Side-chain swaps in a nanobody against a Streptosporangium fragile beta-propeller protein

The target was a beta-propeller domain-containing protein from Streptosporangium fragile, possibly just one domain of it: DPHAFLYWAKTGTAVLPLTTRSDTEHAGGALVLKIDDFTITKTGTIAHPEFTFKQPRNTYSGPSSIVPDIRRSIVIGDSLWTVSDFGLKVSDMNTLADQAWIPFPETP

The starting nanobody, numbered sequentially rather than by an antibody scheme: DVQLVESGGGLVQAGGSLGLSCAASGTDLSYDAVGWYRQAPGKQREMVATSLPRRITYYADSAKGRFTISRDNAKNTVYLQMNSLKPEDTAVYYCNYQKPRMSGGTDDYWGQGTQVTVSS

Predicted complex (target, then binder):
Amino acid sequence: DPHAFLYWAKTGTAVLPLTTRSDTEHAGGALVLKIDDFTITKTGTIAHPEFTFKQPRNTYSGPSSIVPDIRRSIVIGDSLWTVSDFGLKVSDMNTLADQAWIPFPETP
Amino acid sequence: DVQLVESGGGLVQAGGSLGLSCAASGTDLSYDAVGWYRQAPGKQREMVATSLPRRITYYADSAKGRFTISRDNAKNTVYLQMNSLKPEDTAVYYCNYQKPRMSGGTDDYWGQGTQVTVSS
């Protein structure tokens, strides 16, 4: 989804959405890169909390785990805020250390 | 101190209906995954239905069309309405709550279970 891509020129930070899908998994997330004139280096990855459906195989046709897709990202101060359908995650922009998870409640 | 208390189990004739409830305390269910699992004698525990926030639901193939999971977030309670019950639905039904950790992973919480017995 191109709308989830972020380039923050002040620090050369790029955030690219990633999704891996299979019969048993949906694994969303974001790759964080540092870009300068001559190099691209990986800072790390960001993932929102996983939901799992613990069970023996083949008792239903859906996935056994879901890590939500990252829909948007934005820089606020020295923090990277990522948005999924289930909440906001705040990470240190340089180290990617977790700072907060702010879940969205069930819509009435 | 998260607690989950199931109720509503019992004996019912095949073709009948039964509603299960799971009341939670020590947490707010509205943000996280909650679901129903069941275990029949000699079998592994299996997912029956799971509710995620934003009205997203998953059902085991054996439950689709017959069972409905729902939430009442004001009462901090999750429900399983079971219709068209069959003898093979006989099992102990457990409520499950998954709370994400900031450090990664999830913590699982389980209720004590409620017995559902479907007679032919």

Every structure and binding effect described here was predicted by computation, not measured.

The first variant was P100V, in the binder's CDR3, where Pro100 rested against the target's Pro49. With this swap, predicted affinity roughly matched that of the starting design, which remained the incumbent, meaning the best design so far. Valine kept Pro49 and also reached the target's Phe51 and Trp101, while binder Arg54 picked up target Phe86. Touching more of the target brought no clear benefit here.

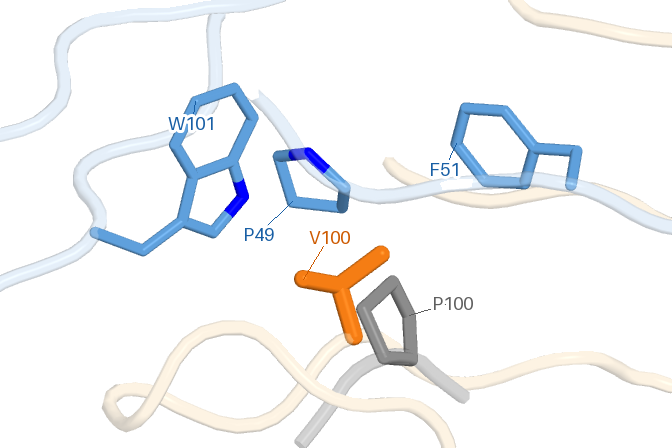
P100V beside target Pro49, Phe51 and Trp101, with the old side chain gray, the new one orange and the target's residues blue. Only one of the repeated predictions is pictured each time, with dashes for its possible hydrogen bonds; only those that persist from model to model count as bonds in the text.

P53L/Y58A changed two CDR2 residues. Binder Pro53 lay against target Phe86, and binder Tyr58 sat among the target's Phe53, Tyr60, Pro63 and Ile66. With both swapped in, the nanobody ended up a much weaker predicted binder. It could not be placed reliably on the target, so its new contacts were unknown. Alanine would leave that largely hydrophobic patch uncovered, though either swap could have been responsible.

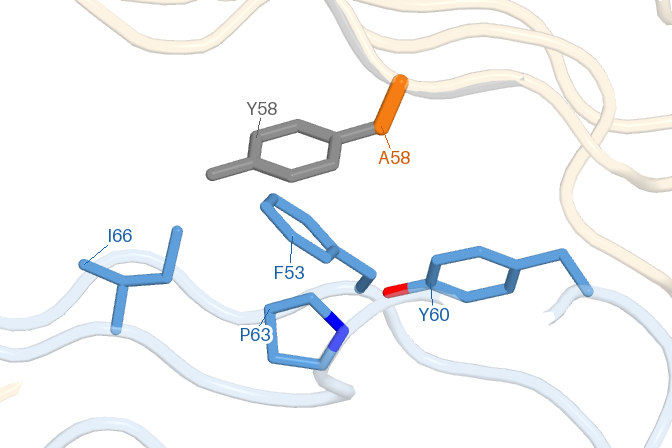
Y58A laid onto the incumbent's pose, with target Phe53, Tyr60, Pro63 and Ile66.

P100Y/M102F put two aromatic rings into CDR3, where Pro100 touched target Pro49 and Met102 touched target Asp98 and Ala100. The model suggested that this left affinity lower than before. No dependable complex emerged. The rings may have been too bulky for this surface, but their effects could not be separated.

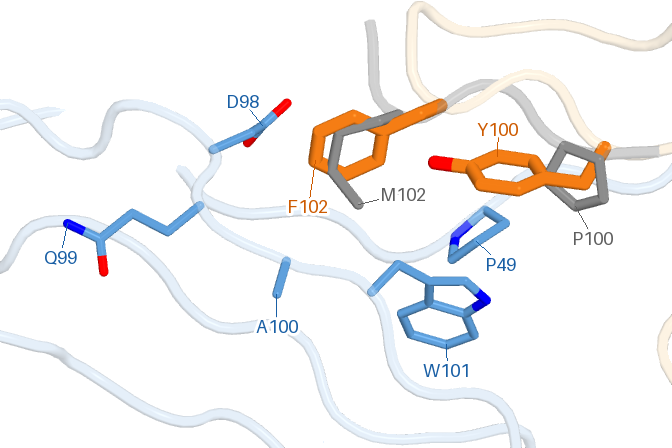
P100Y/M102F with target Pro49, Asp98, Ala100 and Trp101.

S30N/Y58T altered Ser30 in CDR1, whose backbone hydrogen-bonded to that of target Glu106, along with the binder's tyrosine on the patch around target Phe53 and Tyr60. What the pair did, basically, was cut predicted binding sharply. The binding geometry was uncertain. Asparagine can in principle make the same backbone bond, so I would suspect the threonine, which is too short to cover what a tyrosine ring covers.

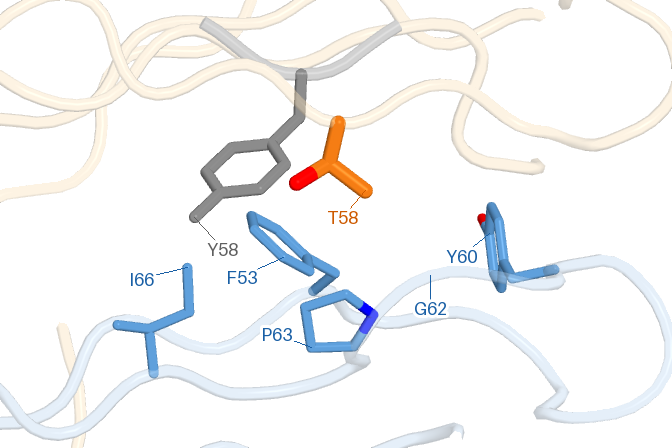
Y58T with target Phe53, Tyr60, Pro63 and Ile66.

Y31K/Y58L replaced two binder tyrosines: Tyr31 in CDR1, which lay along target Pro103, Phe104 and Pro105, and Tyr58 on its hydrophobic patch. Against the incumbent, this was predicted to leave a far poorer binder. There was no trustworthy pose to inspect. Leucine kept position 58 hydrophobic, so either a flat ring mattered there, or lysine suited the nonpolar stretch opposite position 31 badly, or both.

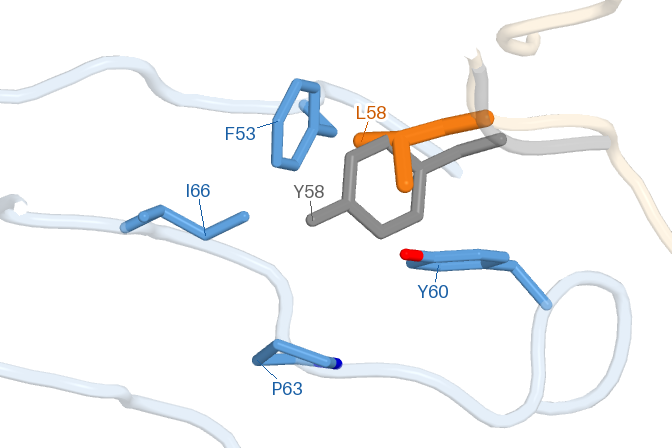
Y58L with target Phe53, Tyr60, Pro63 and Ile66.

In R54S/M102L, the outgoing CDR2 arginine had hydrogen-bonded to the backbone of target Asp85 and, through its own backbone, to target Glu106. The methionine had leaned on target Asp98 and Ala100. With these swaps on the binder, computed affinity decreased relative to the incumbent. The model settled on no clear arrangement. Serine's short reach or leucine's different shape could each have loosened the fit.

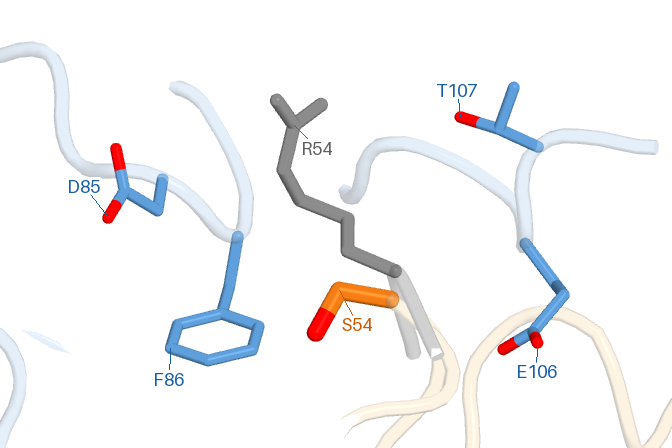
R54S laid onto the incumbent's pose, with target Asp85, Phe86, Glu106 and Thr107.

P53F changed only the CDR2 proline next to target Phe86. With phenylalanine swapped in, the design ended up a much weaker binder in the prediction, and no convincing pose was found. Pairing one aromatic ring with another can look attractive, but proline is compact and restricts the backbone. The loop probably needed that shape, or lacked room for a large ring.

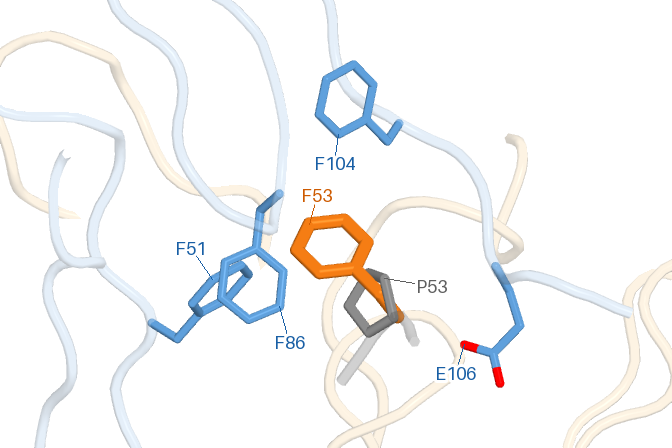
P53F laid onto the incumbent's pose, with target Phe51, Phe86, Phe104 and Glu106.

P53D/Y58G replaced the same proline beside target Phe86, together with the tyrosine covering target Phe53, Tyr60, Pro63 and Ile66. The model put affinity lower than before and offered no reliable contacts. A charge next to a phenyl ring and a missing side chain over a hydrophobic patch were both plausible costs. Why the drop was milder than for P53L/Y58A remained unexplained.

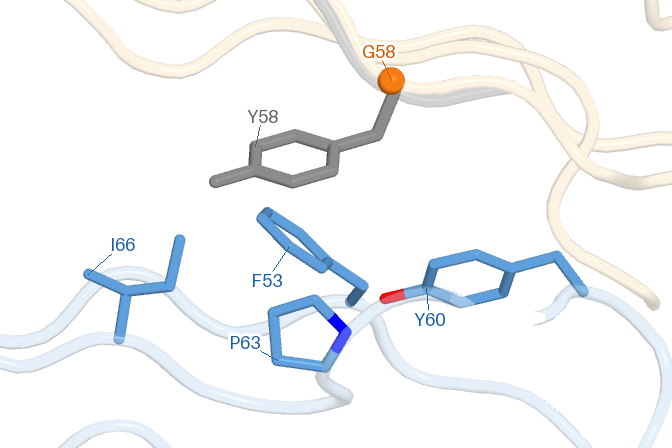
Y58G laid onto the incumbent's pose, with target Phe53, Tyr60, Pro63 and Ile66.

Y58D was a lone swap of the binder tyrosine that faced target Phe53, Tyr60, Pro63 and Ile66. What it did was greatly reduce predicted binding. Although the complex could not be modelled with confidence, this variant showed that changing Tyr58 was enough for a large loss. Aspartate is short and costly to strip of water, which likely made it a poor partner for these rings and aliphatic groups.

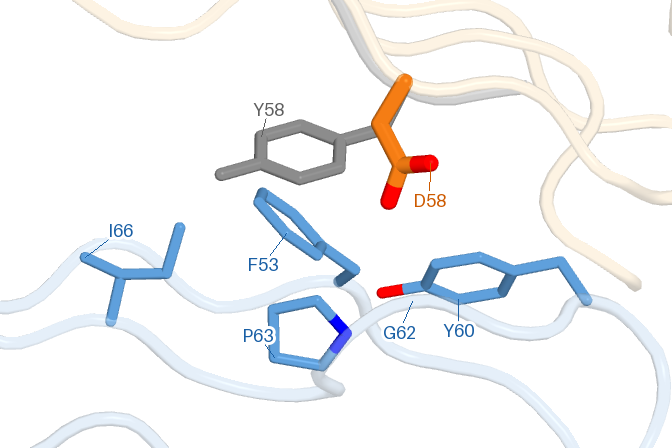
Y58D laid onto the incumbent's pose, with target Phe53, Tyr60, Pro63 and Ile66.

D32N removed a negative charge from CDR1, at an aspartate with no consistent target contact. Against the incumbent, it was predicted to give a better binder, and it was carried forward. Asn32 made no steady contact either, so the contacts did not explain the gain. An effect on loop shape, or less repulsion from the target's acidic residues, would only be a guess.

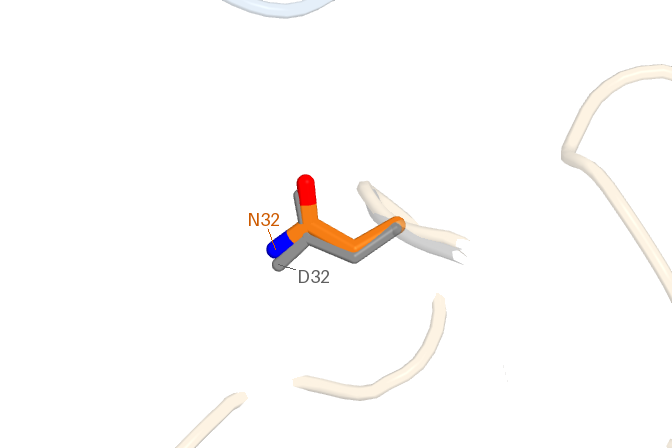
D32N, with no target residue close enough to be drawn.

S30T/R54G was built on this new incumbent, in which binder Ser30 and Arg54 both hydrogen-bonded through their backbones to target Glu106, and the arginine also lay against target Asp85. In this variant, predicted affinity decreased steeply. No well-defined pose remained. Glycine removes the side chain and frees the backbone, which may have unsettled CDR2, though the threonine could also have contributed.

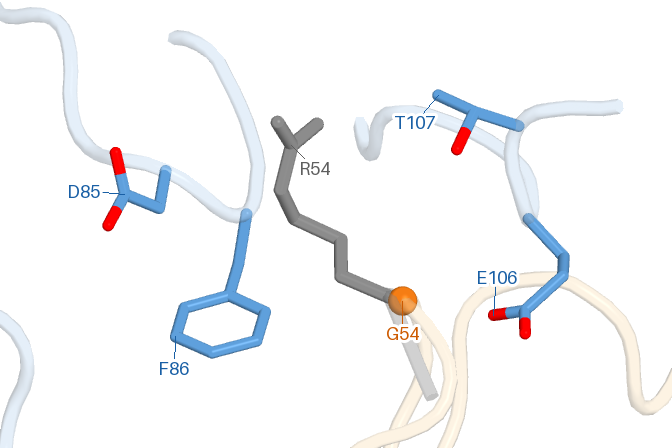
R54G laid onto the incumbent's pose, with target Asp85, Phe86, Glu106 and Thr107.

L52I/R54Q changed CDR2's Leu52, then touching target Phe51, and the same arginine beside target Asp85 and Glu106. With these swapped in, the nanobody ended up a stronger predicted binder and became the incumbent. Ile52 contacted both Phe51 and Phe86 of the target. Gln54 also met Phe86, kept the backbone bond to Glu106 and hydrogen-bonded to the backbone of target Pro105, while binder Arg55 gained a bond to the backbone of target Pro108. The pair seemed to enclose Phe86 better and secure the end of the target chain, but neither swap could be credited alone.

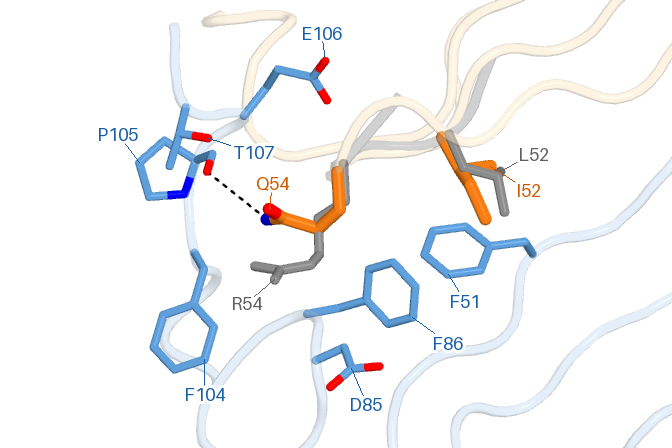
L52I/R54Q with target Phe51, Asp85, Phe86, Pro105 and Glu106.

I52F/Y58E exchanged the new isoleucine, which sat against target Phe51 and Phe86, and binder Tyr58, now on target Phe53, Tyr60 and Ile66. The model suggested that this left affinity far lower than before, with no credible placement. Glutamate probably suffered the same mismatch as aspartate at position 58, so the result said little about phenylalanine at 52.

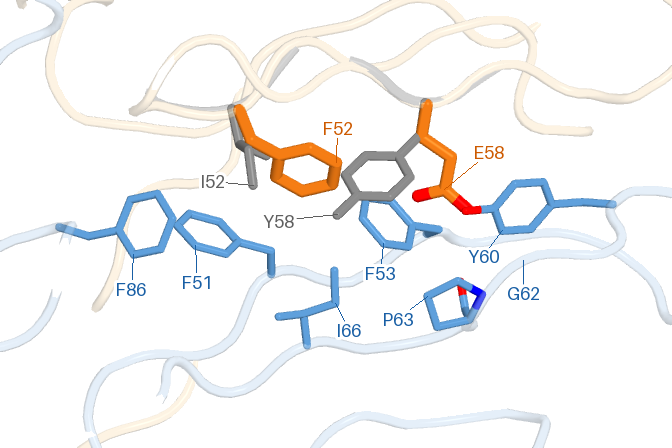
I52F/Y58E laid onto the incumbent's pose, with target Phe51, Phe53, Tyr60, Ile66 and Phe86.

P100A/M102I returned to CDR3, where Pro100 touched target Pro49 and Met102 now lay across target Asp98, Ala100 and Trp101. What these swaps did was boost predicted binding, and both joined the incumbent. The new alanine kept Pro49. Ile102 kept methionine's partners and added target Lys89, through both packing and a hydrogen bond from the binder's backbone. Binder Gly105 gained a backbone bond to target Glu50, and binder Gln98 and Trp110 closed in on target Lys54. In exchange, binder Ser30 lost its bond to target Glu106, and binder Tyr31 left target Phe104 and Pro105. Together, releasing proline's constraint and adding a compact branched side chain may have seated CDR3 better.

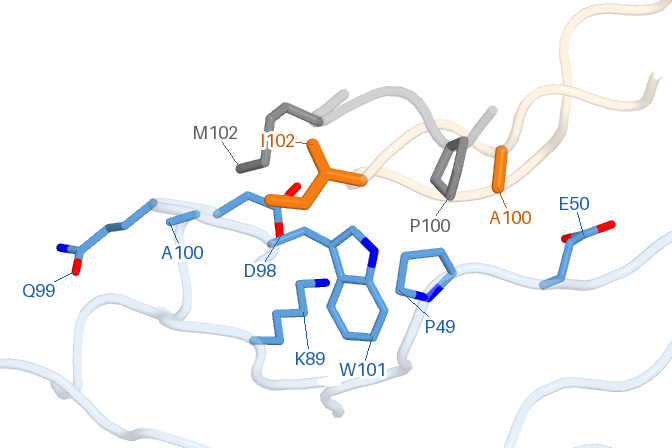
P100A/M102I with target Pro49, Glu50, Lys89, Asp98, Ala100 and Trp101.

I52V/Y58R shortened binder Ile52, by then touching target Phe51, Phe53 and Phe86, and put a positive charge where the tyrosine met target Phe53, Tyr60 and Ile66. Against the incumbent, this was predicted to make a much poorer binder. Valine retained isoleucine's partners, but arginine held on to Phe53 only. CDR1 recovered some contact with target Phe104 and Glu106, while CDR3 lost target Glu50 and its packing against Lys89. Uncovering Tyr60 and Ile66 was the likeliest cause, in line with the other swaps at position 58.

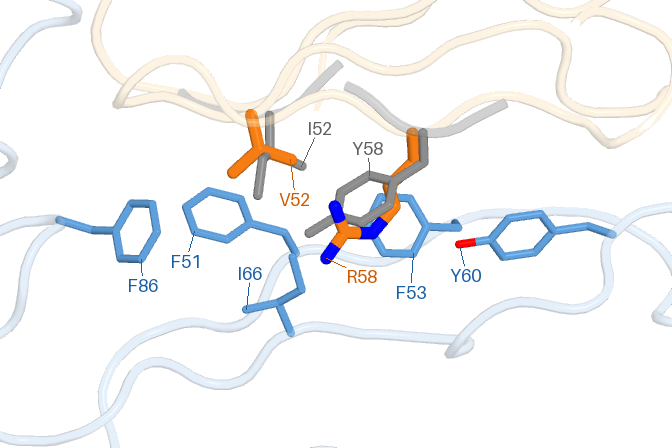
I52V/Y58R with target Phe51, Phe53, Tyr60, Ile66 and Phe86.

A33S/I102N made two binder positions polar: Ala33 in CDR1, against target Phe51, and Ile102, against target Lys89, Asp98, Ala100 and Trp101. With these on the binder, modelled affinity fell far below the incumbent's. Ser33 still touched Phe51, but Asn102 traded all of isoleucine's contacts for a hydrogen bond to the backbone of Trp101. CDR3 also let go of target Glu50, and binder Gln98 of target Lys54, although CDR1 regained its earlier contacts. The polar bond apparently could not repay the lost packing, with the serine's share unknown.

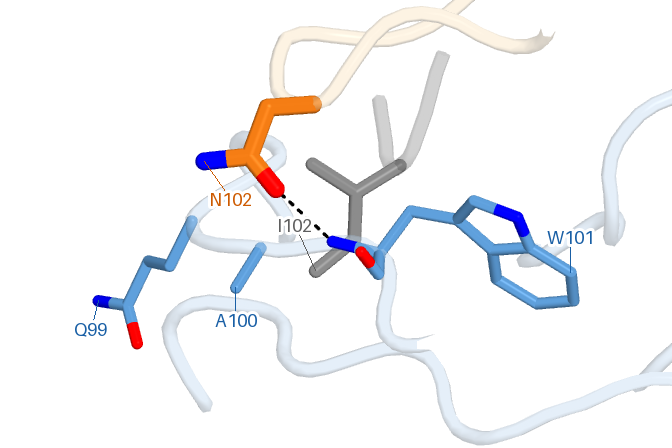
I102N with target Gln99, Ala100 and Trp101, the incumbent laid onto the variant's pose.

I102G removed only the CDR3 side chain that lay among target Lys89, Asp98, Ala100 and Trp101. With glycine swapped in, the nanobody ended up a far weaker predicted binder. Gly102 merely grazed Trp101, binder Gly105 and Thr106 lost target Glu50, and binder Asp108 no longer nestled against target Lys54. Binder Tyr31 regained target Phe104 and Pro105, which did not compensate. This single swap suggested that the side chain at 102 anchored much of the loop.

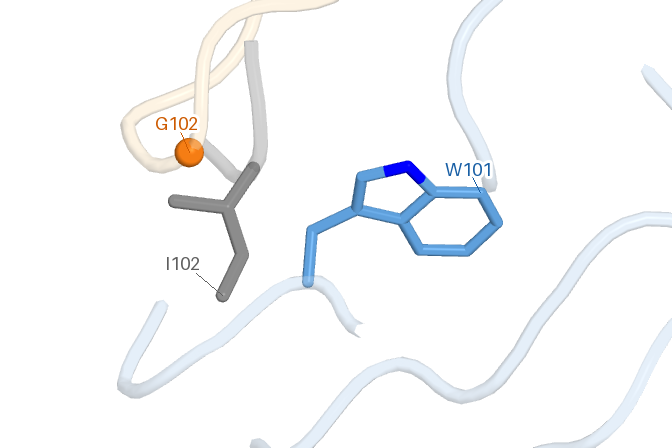
I102G with target Trp101, the incumbent laid onto the variant's pose.

The best design overall was D32N/L52I/R54Q/P100A/M102I, predicted to bind far better than the start and modelled with a confident interface: DVQLVESGGGLVQAGGSLGLSCAASGTDLSYNAVGWYRQAPGKQREMVATSIPQRITYYADSAKGRFTISRDNAKNTVYLQMNSLKPEDTAVYYCNYQKARISGGTDDYWGQGTQVTVSS

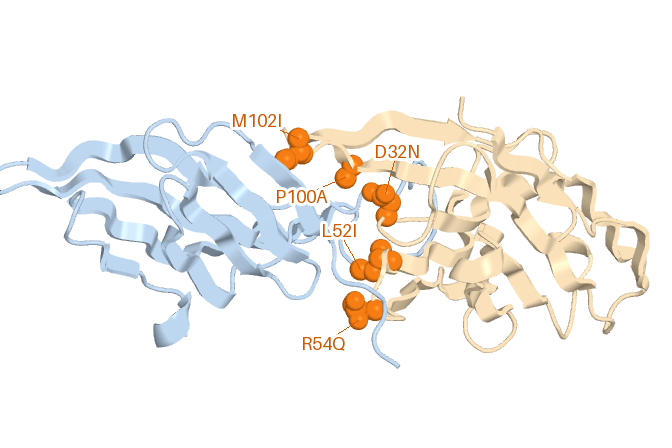
The whole final complex, with the target pale blue, the binder pale orange and the side chains that differ from the start as orange spheres.

The predictions favored a binder that covered the target's exposed aromatic residues with closely fitting side chains. In CDR2, that meant Tyr58 over target Phe53, Tyr60 and Ile66, with aliphatic Ile52 and compact Pro53 against target Phe51 and Phe86. Position 54 did best with glutamine, long and polar, which arrived alongside Ile52 and joined binder Arg55 in hydrogen-bonding to the target's Pro105 to Pro108 stretch. In CDR3, the favored combination was a small residue at 100 and hydrophobic isoleucine at 102, lying against target Lys89 and Trp101. Neutral asparagine was preferred to aspartate at binder position 32. Binder Tyr37 and Asp108 held target Lys54, the latter by a salt bridge, though neither was varied.

The predictions went against every variant that replaced binder Tyr58 or Pro53, shrank position 54 to serine or glycine, put rings at both 100 and 102, or left 102 as asparagine or glycine. They also favored keeping CDR3 seated, even at the price of some CDR1 contact.